Reshaping an antibody against a DUF721 protein

The starting design was an antibody Fv, the paired heavy-chain and light-chain variable domains, lying across a mostly helical face of a DUF721 domain-containing protein from Schleiferiaceae. All structures and binding outcomes described here were predicted by computation, and none was measured.

Target sequence: MKRKNELSLGEVLQLLKKKYGWGDKMMEVAAKNAWYRILGPVAQNHTINISYERQTLTIHLNSSVLREELWMYKEKLIKAINEEIGQEEIVVKNIVLL

Starting design: VH: QVQLQQSGADLVRPGASVKLSCTASGFTITDYFMHWVKQRPEQGLEWIGRIELEIGEVKYAPKFQDKATLTADTSSNTAYLQLSSLTSEDTAVYYCGRGMGLDSWGQGTTLTVSS VL: DIVMTQSQKLMSTSVGDRVSITCKASQIIYFFFAWYQQKPGQSPKPLIYLADDRHTGVPDRFTGSGSGTDFTLTINNVQSDDLADYFCLQFNQDPLTFGAGTKLELK

Residues are numbered sequentially along each chain, without an antibody numbering scheme. The light chain brought a cluster of aromatic rings to the interface. In its first binding loop, CDR-L1, Tyr30 lay against target Arg37, Ile38 and Glu84, Phe31 covered target Tyr73, Lys76, Leu77 and Ala80, and Phe32 met target Ile38, Leu39 and Tyr73. Light-chain Leu50 and Phe91 also leaned on target Tyr73, while light-chain Asp52 and Asp53 formed salt bridges with target Lys76.

The heavy chain covered the neighboring stretch. Its Phe33 and Glu52 rested on target Val65, its Glu52 and Glu54 made hydrogen bonds along target Ser63 to Val65, and its Met100 reached target Leu66, Glu69 and Tyr73. Each mutant was built on the working design, meaning the best one so far, and compared with it.

Heavy-chain T28S/light-chain D94E was predicted to be beneficial and became the working design. Both replacements were conservative, removing a methyl group in CDR-H1 and lengthening an acidic side chain in CDR-L3. Neither position touched the target consistently before or after, and heavy-chain Glu52 lost its hydrogen bond to target Ser63, so the contacts did not explain the gain.

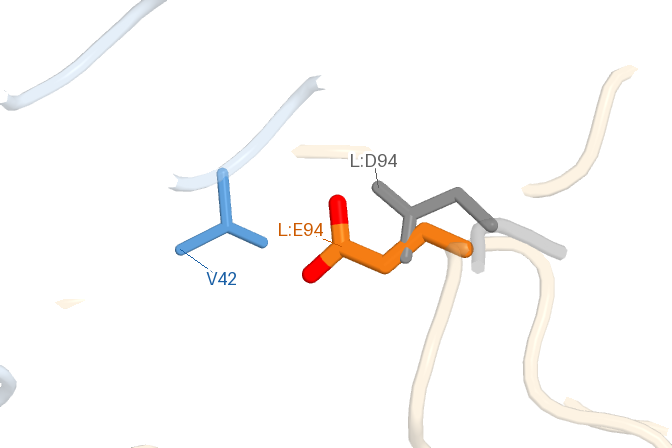
Light-chain D94E is shown with target Val42, with the old side chain in gray, the new one in orange and the target in blue. Dashes in these pictures mark polar contacts in a single prediction; only those that persist from model to model count as bonds in the text.

Light-chain F31L/L50P was predicted to be strongly deleterious and was dropped. Leu31 still reached target Lys76 and Leu77 but no longer Tyr73 or Ala80, and Pro50 in CDR-L2 kept target Tyr73 while losing Lys76. Light-chain Phe32 also came away from target Ile38 and Tyr73. The smaller side chains probably loosened the hydrophobic cluster, and proline may have strained its loop.

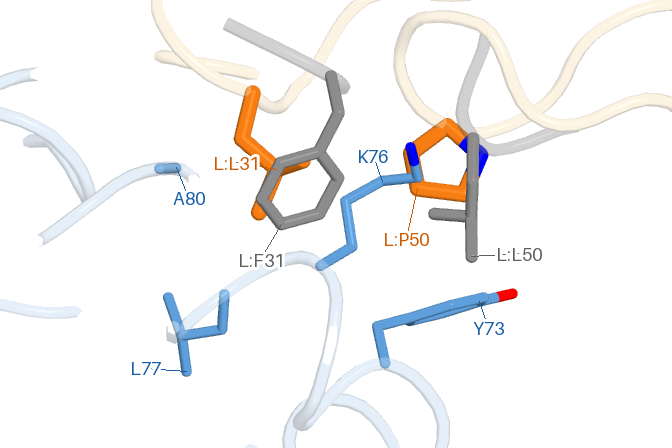
Light-chain F31L/L50P is shown with target Tyr73, Lys76, Leu77 and Ala80.

The prediction for light-chain F31I/D52L was also strongly deleterious. The replacements removed the ring beside target Tyr73 and a negative charge paired with target Lys76. The antibody could not be placed reliably on the target, so its new contacts were unknown, and either loss could have been responsible.

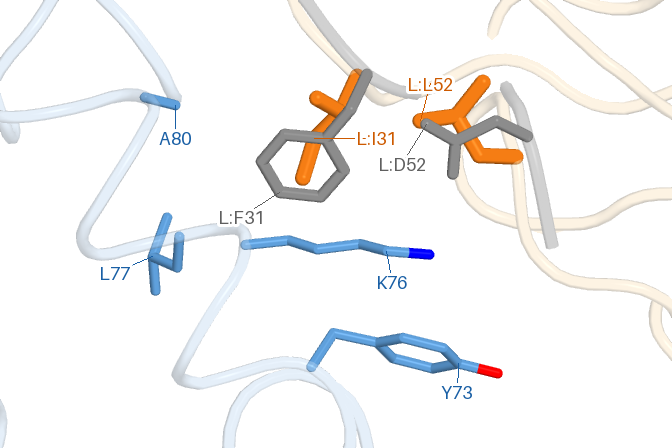
Light-chain F31I/D52L appears alongside target Tyr73, Lys76, Leu77 and Ala80.

Heavy-chain G99F/light-chain D53T was predicted to be deleterious. In CDR-H3, Gly99 had only grazed target Glu69, whereas Phe99 pressed against both Glu69 and Met72. Uncharged light-chain Thr53, however, gave up the salt bridge to target Lys76, and heavy-chain Met100 lost contact with target Leu66. The added packing apparently did not make up for what was disturbed.

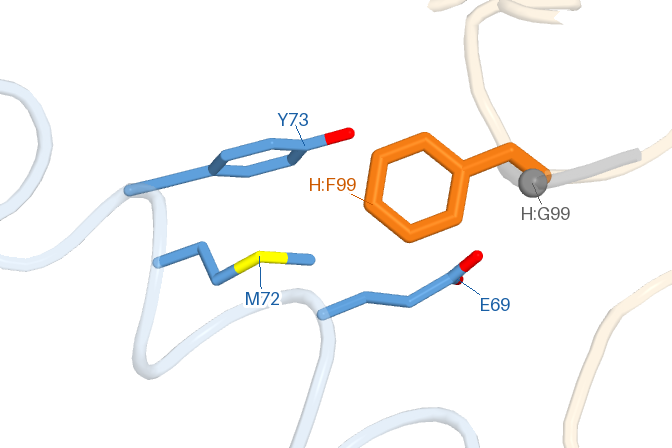
Heavy-chain G99F is drawn with target Glu69, Met72 and Tyr73.

Heavy-chain Y32L/light-chain F91P came out as strongly deleterious in the prediction, with no dependable model of the complex. Heavy-chain Tyr32 had made only glancing contact with target Val65 and Glu69, while light-chain Phe91 had rested on target Tyr73. Proline would remove that ring and constrain the CDR-L3 backbone, a plausible cause, although it was not tested alone.

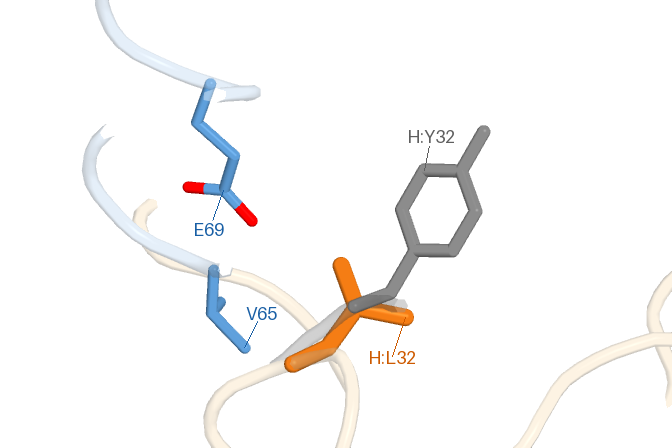
Heavy-chain Y32L is shown beside target Val65 and Glu69.

A strongly deleterious effect was predicted for heavy-chain F33I/light-chain N92S. In CDR-H1, Ile33 scarcely reached target Val65, where the ring had sat. In CDR-L3, Asn92 had hydrogen-bonded to the backbone of target Ile38, but the shorter Ser92 only brushed that region. Light-chain Phe91 also left target Tyr73. Heavy-chain Glu52 gained hydrogen bonds to target His46 and Ser63, which evidently did not compensate.

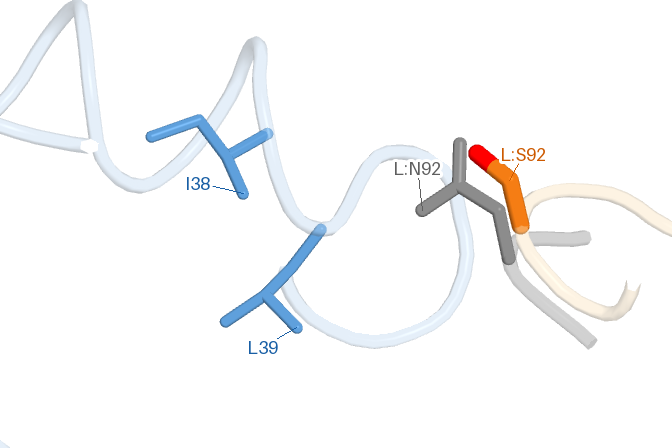
Light-chain N92S is shown with target Ile38 and Leu39.

Heavy-chain F33L/light-chain Y30Q was likewise predicted to be strongly deleterious, and its position on the target was uncertain. In the working design, light-chain Tyr30 both lay along target Arg37 and Ile38 and hydrogen-bonded to target Glu84. Glutamine can form hydrogen bonds but lacks that broad ring. The heavy-chain ring over target Val65 went too, so the effects could not be separated.

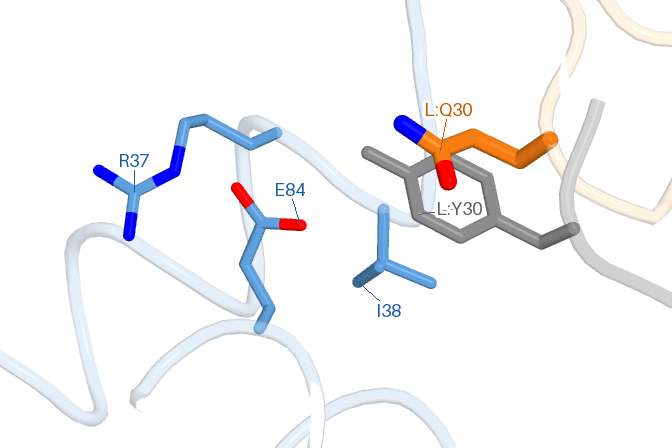
Light-chain Y30Q appears with target Arg37, Ile38 and Glu84.

On its own, light-chain F31L was predicted to be strongly deleterious. No reliable complex emerged, so this replacement was damaging even without the proline that had accompanied it earlier. Leucine is hydrophobic too, which suggested that the patch formed by target Tyr73, Lys76, Leu77 and Ala80 favored the reach and flat face of phenylalanine.

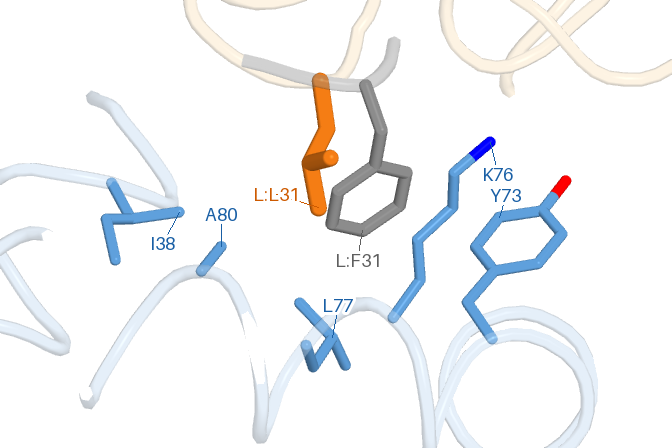
Light-chain F31L is drawn with target Ile38, Tyr73, Lys76, Leu77 and Ala80.

Heavy-chain F33G, another single replacement, was predicted to be strongly deleterious and also left the binding mode unresolved. Glycine removed the whole side chain that had covered target Val65. That probably cost hydrophobic contact and may have made CDR-H1 more flexible.

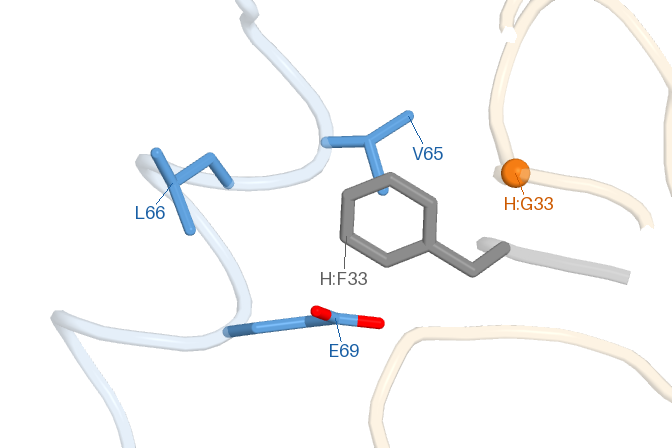
Heavy-chain F33G is shown with target Val65, Leu66 and Glu69.

Heavy-chain K59W was predicted to be neutral and was not kept. Lysine and tryptophan alike only skimmed target Asn45 from this spot in CDR-H2, although heavy-chain Glu52 regained its hydrogen bond to target Ser63. The position seemed too peripheral for a large ring to add much.

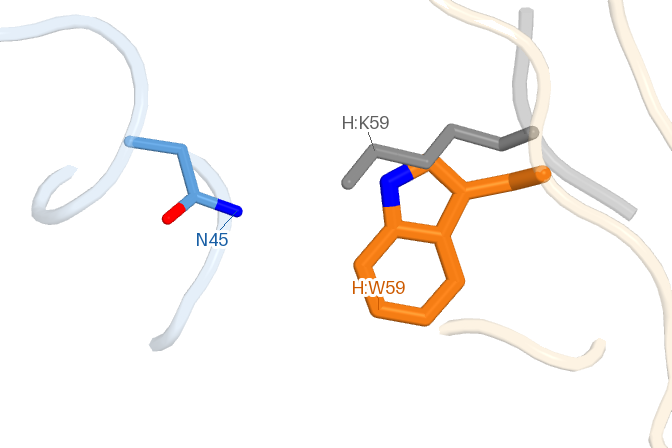
Heavy-chain K59W appears beside target Asn45.

For heavy-chain G101D/light-chain F31L, the predicted effect was strongly deleterious, and the complex could not be modelled with confidence. Heavy-chain Gly101 had been in faint contact with target Tyr73, so aspartate would put a charge near the aromatic cluster. Since F31L alone had been so damaging, however, this mutant said little about G101D.

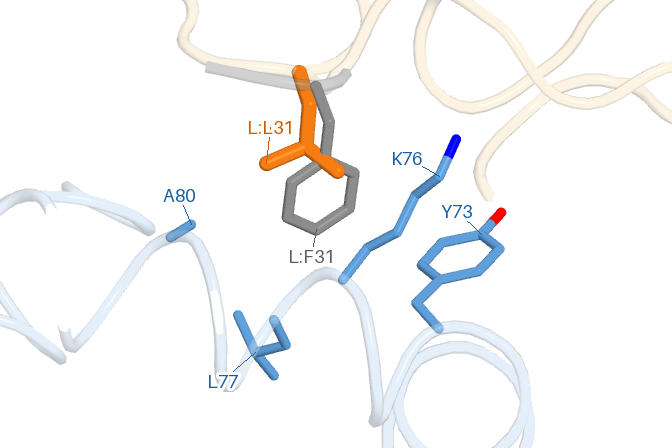
Light-chain F31L is shown alongside target Tyr73, Lys76, Leu77 and Ala80.

Heavy-chain F33W/light-chain Y30L was predicted to be strongly deleterious, again without a trustworthy placement. Light-chain Leu30 had no hydroxyl to offer target Glu84 and less surface for target Ile38. Heavy-chain Trp33 remained aromatic but may have been too bulky beside target Val65. Either replacement could have accounted for the result.

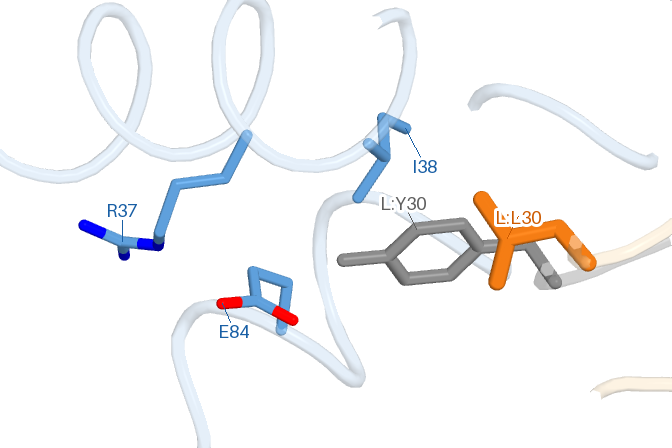
Light-chain Y30L is drawn with target Arg37, Ile38 and Glu84.

Light-chain F32M/D53Y also had a strongly deleterious predicted effect. Flexible methionine replaced the ring spanning target Ile38, Leu39 and Tyr73, and tyrosine removed a charge facing target Lys76. Both packing and charge pairing probably suffered, but the model was too uncertain to show the new contacts.

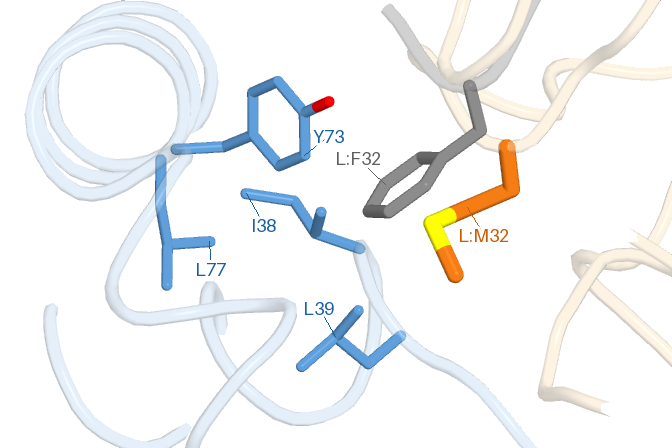
Light-chain F32M is shown with target Ile38, Leu39, Tyr73 and Leu77.

Heavy-chain I55T/light-chain D52Y was predicted to be strongly deleterious. Heavy-chain Thr55 settled against target Ser63, which isoleucine had only grazed, but light-chain Tyr52 traded a salt bridge with target Lys76 for marginal contact. Target Tyr73 also lost heavy-chain Met100 and light-chain Phe32 and Phe91, suggesting that the disturbance spread into the center of the interface.

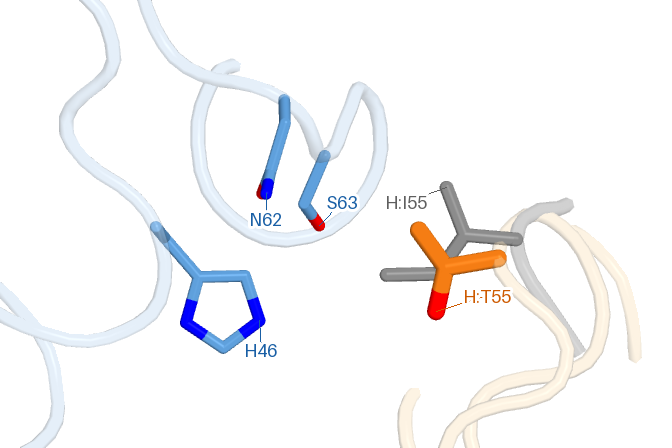
Heavy-chain I55T appears with target His46, Asn62 and Ser63.

Heavy-chain V58I/light-chain N92Q was predicted to be beneficial, and both replacements entered the working design. Heavy-chain position 58 made no lasting target contact with either side chain. Light-chain Gln92 retained an amide and kept the hydrogen bond to the target Ile38 backbone, which serine had lost. Its extra length might have eased that bond's geometry, but the contacts at these positions did not explain the improvement.

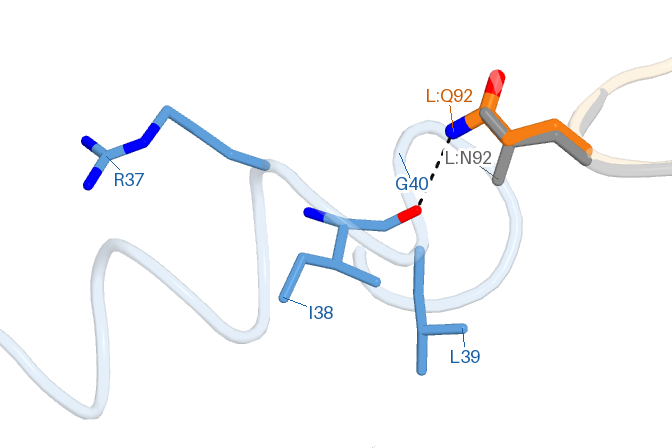
Light-chain N92Q is shown with target Arg37, Ile38, Leu39 and Gly40.

Against this new working design, heavy-chain F33L/G99D was predicted to be strongly deleterious. Phe33 had covered target Val65 and Leu66, whereas Leu33 hardly reached Val65. Asp99 pressed a negative charge close to target Glu69, and heavy-chain Glu57 lost a hydrogen bond to target His46. Poorer packing and charge repulsion were both likely contributors.

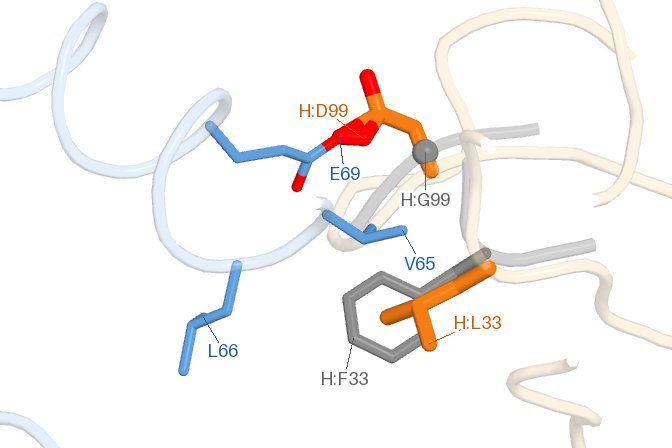
Heavy-chain F33L/G99D is drawn with target Val65, Leu66 and Glu69.

Heavy-chain E52L was predicted to be beneficial and was carried forward. Both side chains rested on target Val65, but the glutamate had no hydrogen bond to the target in the working design. Leucine probably suited the valine better because it avoided partly burying a charge. Its CDR-H2 neighbors also gained contacts: heavy-chain Glu54 hydrogen-bonded to target Ser63 and met Val65, and heavy-chain Ile55 settled against target Asn62.

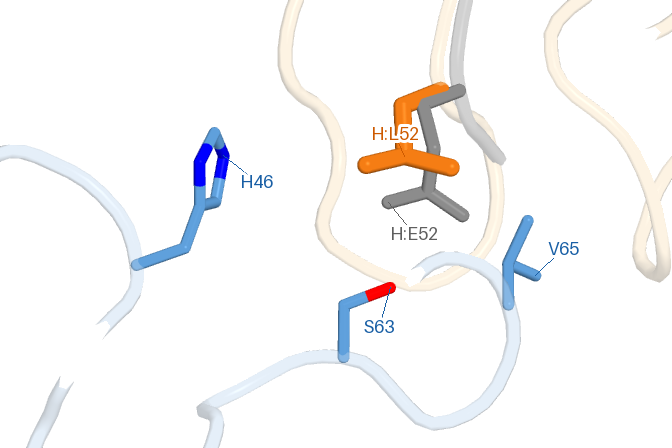
Heavy-chain E52L is shown with target His46, Ser63 and Val65.

The best design overall combined heavy-chain T28S/E52L/V58I with light-chain N92Q/D94E. Together these replacements were predicted to be strongly beneficial relative to the start, and the interface was modelled with confidence.

Final design: VH: QVQLQQSGADLVRPGASVKLSCTASGFSITDYFMHWVKQRPEQGLEWIGRILLEIGEIKYAPKFQDKATLTADTSSNTAYLQLSSLTSEDTAVYYCGRGMGLDSWGQGTTLTVSS VL: DIVMTQSQKLMSTSVGDRVSITCKASQIIYFFFAWYQQKPGQSPKPLIYLADDRHTGVPDRFTGSGSGTDFTLTINNVQSDDLADYFCLQFQQEPLTFGAGTKLELK

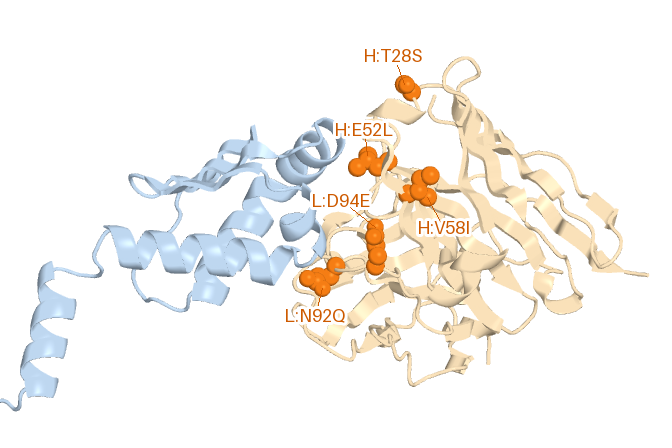
The whole final complex is shown with the target in pale blue, the antibody in pale orange and the side chains that differ from the start as orange spheres.

For this target, the predictions favored an aromatic cluster around target Tyr73 and Ile38, supplied by light-chain Tyr30, Phe31, Phe32 and Phe91, with acidic light-chain Asp52 and Asp53 facing target Lys76. They also favored a hydrophobic cover for target Val65 and Leu66, from heavy-chain Phe33, Leu52 and Met100. The evidence was clearest for light-chain Phe31 and heavy-chain Phe33 and Leu52, whose positions were changed alone. The others rested on paired replacements or modelled contacts.

Polar side chains fitted where they had partners, with an amide at light-chain position 92 for the target Ile38 backbone and heavy-chain Glu54 along target Ser63 to Val65. The predictions argued against shrinking the interface rings, even to other hydrophobic residues, and more tentatively against removing the acids beside target Lys76 or adding one beside target Glu69. The favored changes preserved that core and adjusted the residues around it.